Interviewer: A threonine in one of the target's loops is ringed by binder side chains in the starting model. The target is an ABM domain-containing protein from Nocardioidaceae, possibly just one domain of it, and the binder is a nanobody, numbered sequentially along its chain.

The target sequence is: MRVSGDPRAVEAFDAATLQGVADRGKAAGAIRHRFFTNGGEVLVIDEWPDRESFQAFFESETDIANVMAAAGATSPPTIEFWDRMDVSESINWD

The starting nanobody is: QVQLQESGGGLVQAGGSLRLSCAASGSTSRIKITGWYRQAPGKLRELVAAISDGDVTYYADSVKGRFTISRDNAKNTVYLQMNSLKAEDTAVYYCNALSWRGLNWTEYWGQGTQVTVSS

Computed backbone of the complex, before any changes:
């Protein structure tokens, strides 16, 4: 998920609220969740077991609008779904 | 459908105040985020302030401490209180609203209201 927003505003946002969203996501089946930036955008990279699990969580999670507003994200995000490749190289993802 | 109606723009002296209103009508219950943008001649449109349906706010650095965004759910209206206005605040001000269901996003825009700050 790519959002036009302020990465510093996300980093300064209420940590308990952010952790609450992440914990509820994990309980809903999220495998990985990380924030990235290129200086002008916020990129969230998740791994979910399927698209439907992510869509259901995203619809039910009431704090997403609060996090987005805190980041100044007032335009539609770009959401892309990618299948995990089975490549013979890896590092620990924990 | 959602329709946004801006009001409260006009001519004001530097150091003065204005209050902009963004009144929403139609299917307003799924509006999650309302924002105020501005665009000055020869410049790109910039986000000024935003508010969520949980009253979480954002302000651009250029307006922090001078502008306040608020909402009145009973009137489906979002306000931008602009204090200590400067010539640099001269722009057309637009409100937008962001709503979604699942991953289906809809963005709505008002027509804009002119704010002119004279010295």
């Amino acid at each position: 998920m790519r959002v036009s927003g302020d990465p510093r505003a996300v980093e300064a946002f209420d940590a308990a609220t952010l952790q609450g969203v992440a914990d509820r996501g994990k309980a809903a089946g999220a495998i990985r969740h990380r924030f990235f930036t290129n200086g002008g955008e916020v990129l969230v990279i998740d791994e979910w077991p399927d698209r439907e699990s992510f869509q259901a969580f995203f619809e039910s999670e009431t704090d997403i609008a609060n996090v987005m507003a805190a980041a100044g994200a007032t335009s539609p995000p770009t959401i892309e779904f990618w299948d995990r490749m089975d490549v013979s190289e890896s590092i620990n993802w924990d | 459908q959602v329709q946004l109606q801006e009001s409260g723009g006009g001519l004001v002296q530097a150091g003065g105040s204005l209050r902009l209103s963004c009144a929403a009508s139609g299917s307003t219950s799924r509006i999650k985020i309302t924002g105020w943008y501005r665009q000055a001649p020869g410049k790109l449109r910039e986000l000024v302030a935003a508010i969520s349906d949980g009253d979480v706010t954002y302000y651009a650095d250029s307006v922090k401490g001078r502008f306040t965004i608020s909402r009145d759910n009973a009137k489906n209206t979002v306000y931008l209180q602009m204090n200590s206005l400067k010539a640099e605040d001269t722009a057309v001000y637009y409100c937008n609203a962001l709503s979604w269901r699942g991953l289906n996003w809809t963005e709505y825009w008002g027509q804009g209201t002119q704010v002119t700050v004279s010295s």

What surrounds that threonine?

Designer: The target's Thr74 meets the binder's Ile33, Tyr37, Leu47, Asn96 and Leu98. Nearby, CDR2 lies against a target helix, and CDR3 reaches a patch of phenylalanines and prolines. Every structure and binding outcome here comes from prediction, with nothing measured.

Interviewer: Each trial alters the parent, meaning the best design so far. In E107F, the CDR3 glutamate starts out against the target's Ser75 and Pro76. Does the swap improve binding?

Designer: No, predicted binding is neither better nor worse. The ring adds contact with the target's Thr74, but the binder's Asn96 and Leu98 lose contacts there, so the changes may cancel.

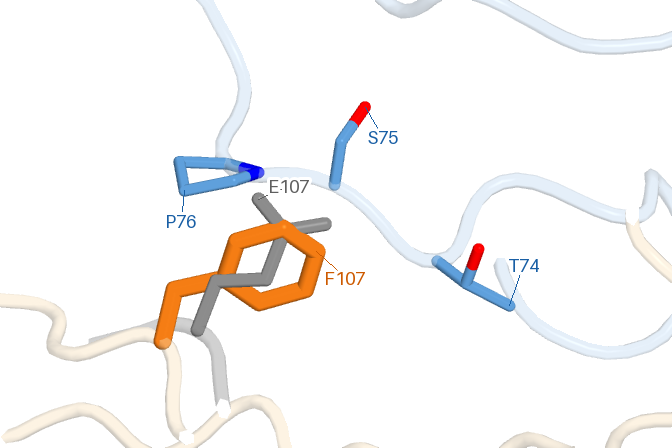
E107F beside the target's Thr74, Ser75 and Pro76, with the old side chain gray, the new one orange and target residues blue. Throughout, dashed lines are the polar contacts of just the one model drawn; a bond that most other predictions lack is treated as absent in the text.

Interviewer: Ser52, in CDR2, hydrogen-bonds to the target's Asn66. Is S52E better, worse or the same as the parent?

Designer: Far worse, by prediction. The model cannot place this variant with confidence. Glutamate is longer and charged, and may not fit where serine meets the helix.

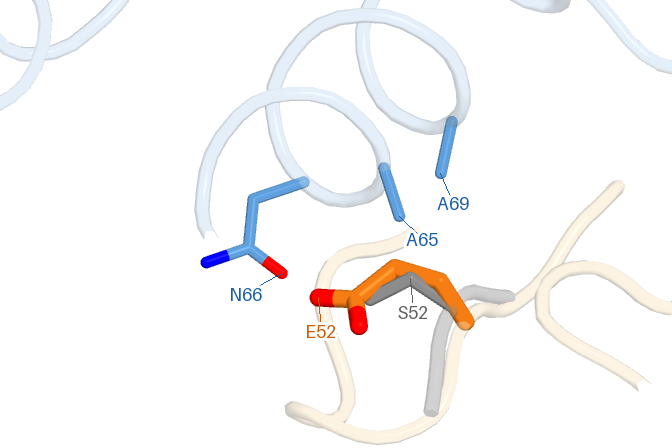
S52E with the target's Ala65, Asn66 and Ala69.

Interviewer: Ala50, also in CDR2, only grazes the target's Thr74. Would A50I lose grip?

Designer: No, its modelled grip stays about the same. Isoleucine reaches the target's Ala69 and Gly72, but the binder's Tyr37 loses its hydrogen bond to Thr74 as neighboring contacts shift. It looks like an even trade.

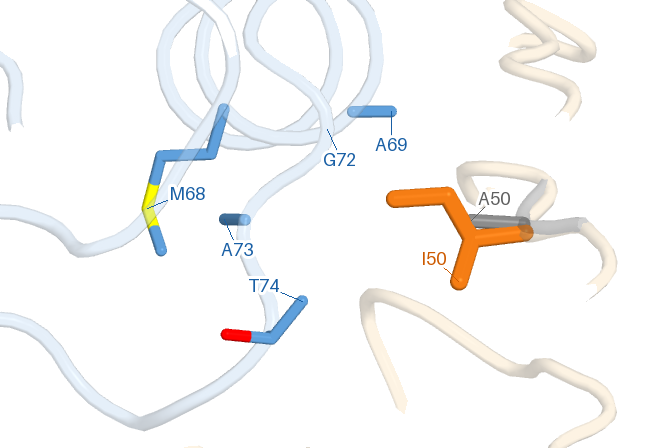
A50I with the target's Met68, Ala69, Gly72, Ala73 and Thr74.

Interviewer: The binder's Tyr58, in CDR2, rests on the target's Ala71 and Gly72. Suppose Y58W is introduced. What happens?

Designer: Probably little change in predicted binding. Tryptophan keeps the Gly72 contact and gives up Ala71, so the larger ring seems to find nothing extra to hold.

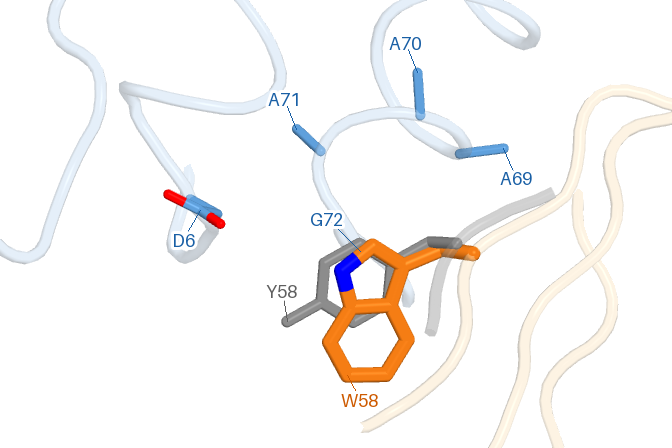
Y58W near the target's Asp6 and Ala69 through Gly72.

Interviewer: S52Y puts an aromatic ring in place of the serine that bonds to the target's Asn66. Would it bind more weakly or more strongly than the parent?

Designer: Much more weakly, the prediction says, and no reliable binding arrangement emerges. Tyrosine still offers a hydroxyl, but on a bulky ring that probably cannot fit against the helix.

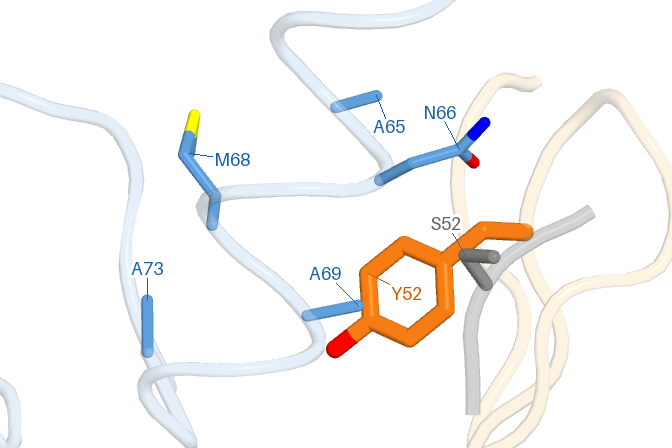
S52Y with the target's Ala65, Asn66, Met68, Ala69 and Ala73.

Interviewer: Lys32, in CDR1, just brushes the target's Ala65. If I introduce K32G, does binding go down?

Designer: No, it holds steady in the model. Glycine also just brushes Ala65. Elsewhere, the binder's Gly102 loses its backbone hydrogen bond to the target's Glu59, while Ser52 and Tyr58 pick up contacts. The lysine appears dispensable.

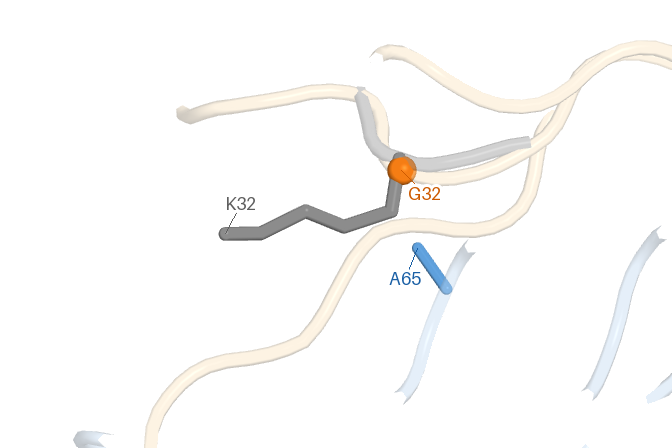
K32G beside the target's Ala65.

Interviewer: S52H replaces the serine partner of the target's Asn66 with histidine. Is that an improvement?

Designer: No, it is a large predicted regression, with no trustworthy pose. Histidine can form hydrogen bonds, so its size and geometry are the likelier problem.

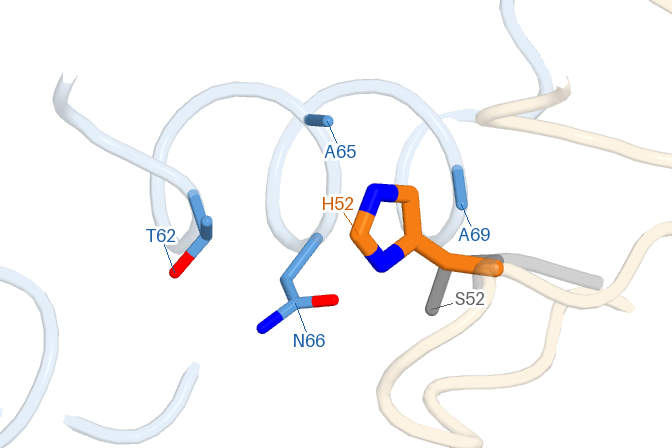
S52H with the target's Thr62, Ala65, Asn66 and Ala69.

Interviewer: How does K32M compare with the parent, whose lysine hardly reaches the target's Ala65?

Designer: About the same, as computed. Methionine makes equally marginal contact. With lysine, glycine and methionine faring alike, this position seems to lie outside the working interface.

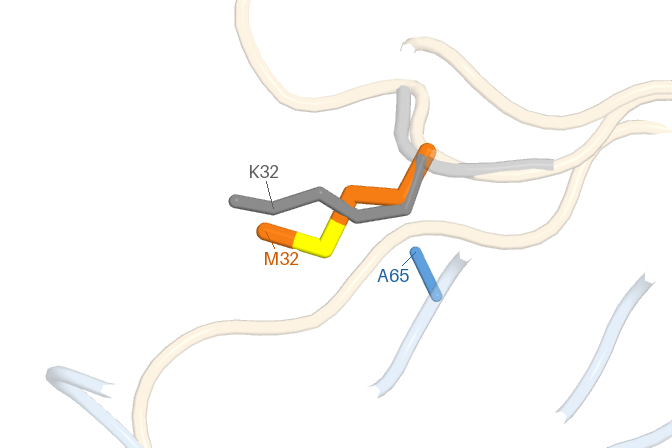
K32M beside the target's Ala65.

Interviewer: A50L enlarges the alanine that skims the target's Thr74. Would its grip loosen?

Designer: No, the expected grip is essentially unchanged. Leucine contacts the target's Ala69, Gly72 and Ala73, and the binder's Tyr58 gains a hydrogen bond to the target's Asp6. But the binder's Tyr37 and Asn96 lose their bonds to Thr74. As with isoleucine, added packing seems to cost contacts nearby.

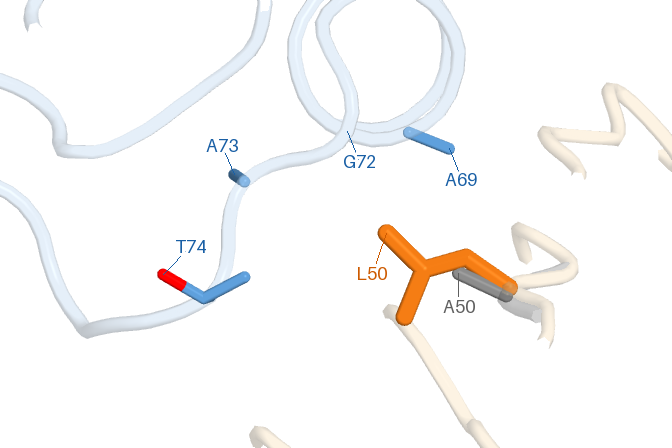
A50L with the target's Ala69, Gly72, Ala73 and Thr74.

Interviewer: Suppose S52R is introduced, replacing the serine hydroxyl that meets the target's Asn66. What happens to binding?

Designer: It is predicted to weaken sharply, and the binder's placement becomes uncertain. Negative, positive and aromatic replacements all fare badly, which points to their shared bulk more than to charge.

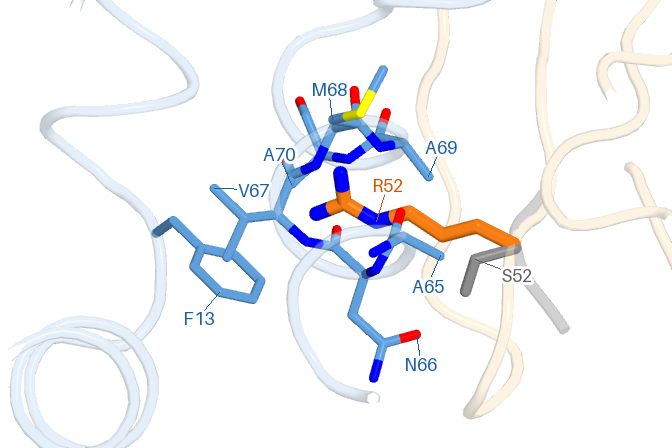
S52R laid onto the parent's pose, with the target's Phe13 and Ala65 through Ala70.

Interviewer: Y58G removes the CDR2 ring that lies on the target's Ala71 and Gly72. Weaker than the parent, or stronger?

Designer: Stronger, according to the prediction, so it becomes the parent. Gly58 forms a backbone-to-backbone hydrogen bond with the target's Ala69. The binder's Ala50 and Ser52 gain packing on the helix, and Asn96 adds a bond to the target's Thr74, though Leu47 and Trp105 shed some contact. Tyrosine and tryptophan may both hold CDR2 away from a surface that glycine lets it approach.

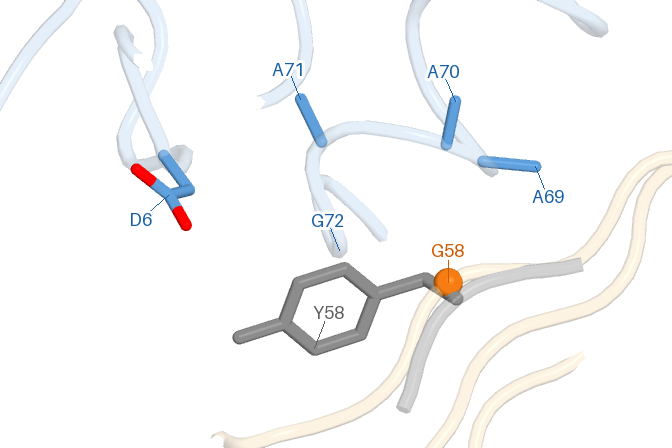
Y58G near the target's Asp6 and Ala69 through Gly72.

Interviewer: Leu98, in CDR3, lies across the target's Thr74, Ser75 and Pro76. If I add L98P to the new parent, does binding go down?

Designer: Yes, predicted binding drops. Proline keeps only the Thr74 contact, and the binder's Asn96 loses its bond to that residue's backbone. Proline probably lacks the reach to cover the loop, and its rigid backbone may disturb its neighbors.

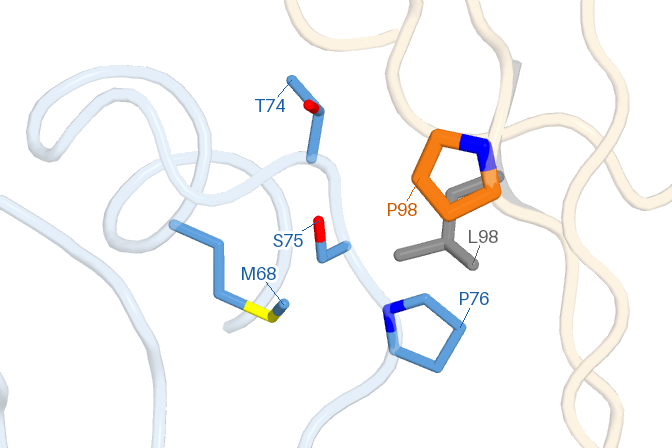
L98P with the target's Met68, Thr74, Ser75 and Pro76.

Interviewer: Asp53, in CDR2, makes only glancing contact with the target's Ala65 and Asn66. Does D53E improve things?

Designer: No, the model shows neither gain nor loss. Glutamate finds no consistent target contact, so the longer acid presumably faces solvent.

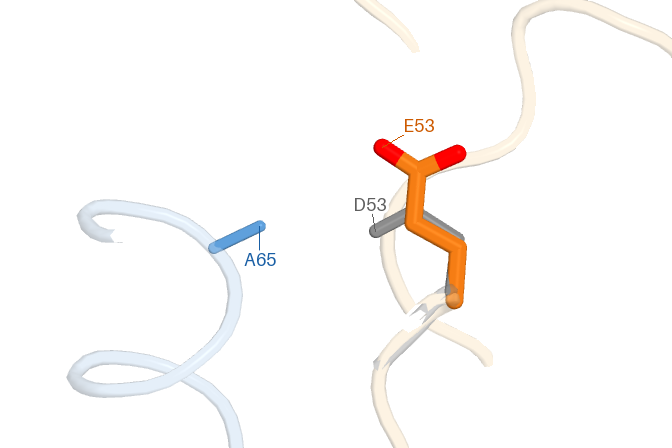
D53E near the target's Ala65.

Interviewer: Ile33, in CDR1, nestles against the target's Ala65, Met68 and Thr74. Is I33F better, worse or the same?

Designer: Much worse, as modelled. The ring lands on the target's Ala69 and Ala73 instead, and the binder's Tyr37 and Asn96 lose their hydrogen bonds to Thr74. Phenylalanine is probably too bulky for the space between helix and loop, unsettling the fit around it.

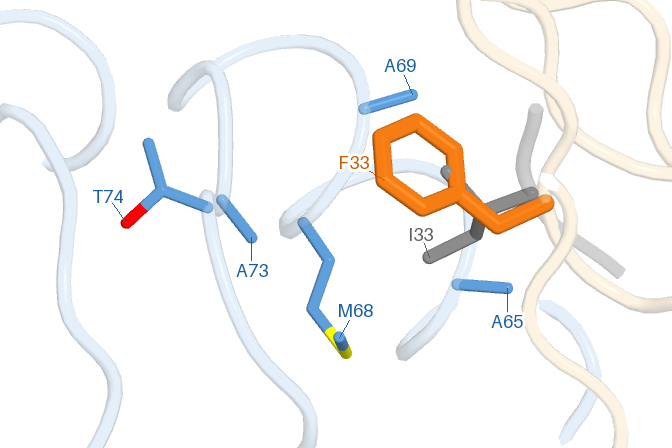
I33F with the target's Ala65, Met68, Ala69, Ala73 and Thr74.

Interviewer: Trp105, in CDR3, sits against the target's Phe58, Pro76, Pro77 and Ile79. Would W105F lose grip?

Designer: No, its predicted grip tightens, and the swap joins Y58G in the parent. Phenylalanine touches the same residues, so the contacts don't explain the gain. A smaller, wholly nonpolar ring may simply suit this hydrophobic patch better.

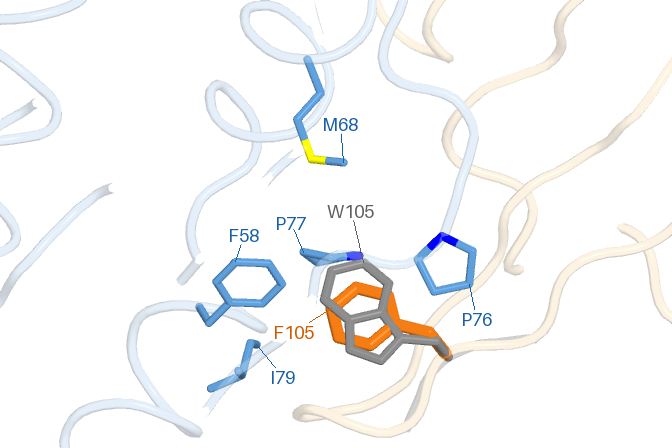
W105F with the target's Phe58, Met68, Pro76, Pro77 and Ile79.

Interviewer: Asn96, in CDR3, hydrogen-bonds to the target's Thr74, including its backbone. Suppose N96P is introduced. What happens?

Designer: Probably very little, going by the model, so the parent stands. Proline gives up those bonds and scarcely meets Thr74. The binder's Tyr37 gains packing on that threonine, and Ala50 on the target's Gly72, which may compensate. The asparagine's bonds look replaceable.

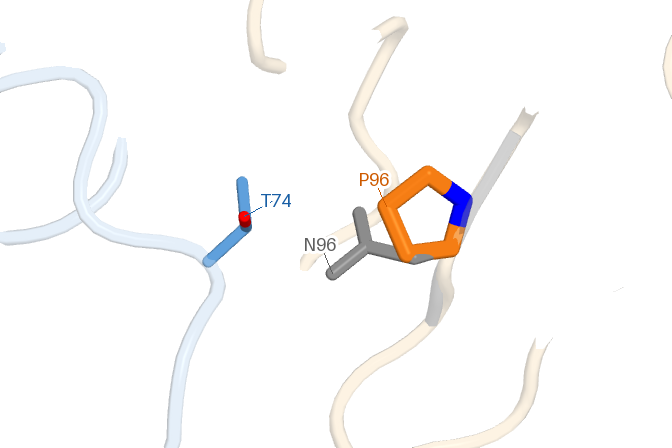
N96P beside the target's Thr74.

Interviewer: In this parent, Ser52 packs against the target's Ala65 and Asn66 and still hydrogen-bonds to Asn66. Would S52R bind more weakly or more strongly here?

Designer: Far more weakly, by prediction, again without a dependable pose. The swaps carried forward apparently open no room for arginine.

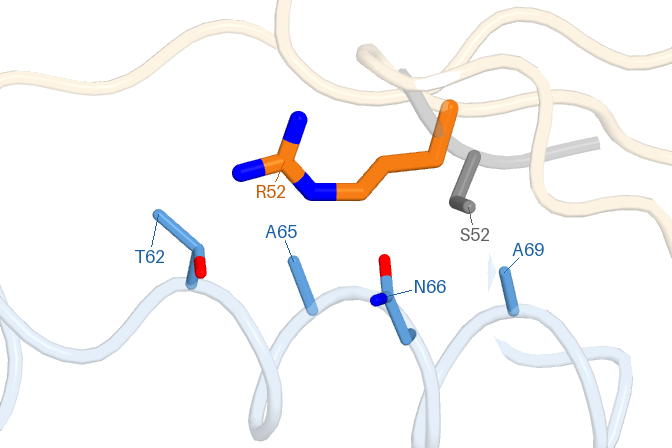
S52R with the target's Thr62, Ala65, Asn66 and Ala69.

Interviewer: Which design comes out best overall?

Designer: Y58G+W105F. It is predicted to bind far better than the start, and its interface is modelled with confidence.

Its sequence is: QVQLQESGGGLVQAGGSLRLSCAASGSTSRIKITGWYRQAPGKLRELVAAISDGDVTGYADSVKGRFTISRDNAKNTVYLQMNSLKAEDTAVYYCNALSWRGLNFTEYWGQGTQVTVSS

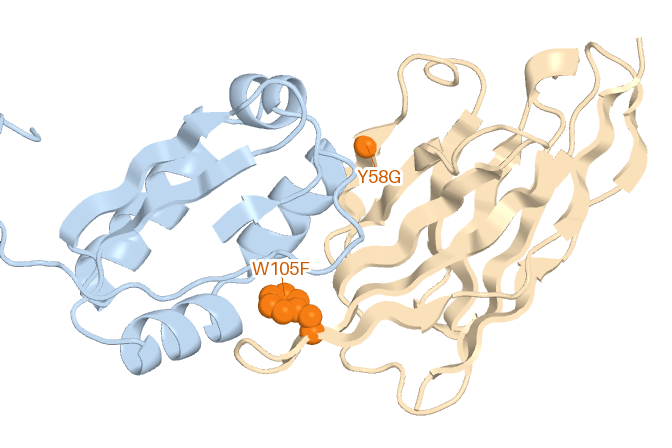
The whole final complex, with the target pale blue, the binder pale orange and the side chains that differ from the start as orange spheres.

Interviewer: So what does this target want from a binder?

Designer: The predictions favor small residues against its alanine-rich helix. That means serine at binder position 52, bonding to the target's Asn66, and glycine at 58, whose backbone meets the target's Ala69. Around the target's Thr74, they favor medium aliphatic side chains, with Ile33 bridging helix and loop and Leu98 lying along the loop. On the patch formed by the target's Phe58, Pro76, Pro77 and Ile79, they prefer phenylalanine to tryptophan at binder position 105.

The binder's Trp100 and Leu103 add hydrophobic packing, its Tyr37 bonds to the target's Thr74, and its Asp61 forms a salt bridge with the target's Arg8, though no trial alters these. Binder positions 32, 50, 53, 96 and 107 tolerate the swaps tried, with no predicted benefit. The things to avoid are a large side chain at 52, phenylalanine at 33 and proline at 98.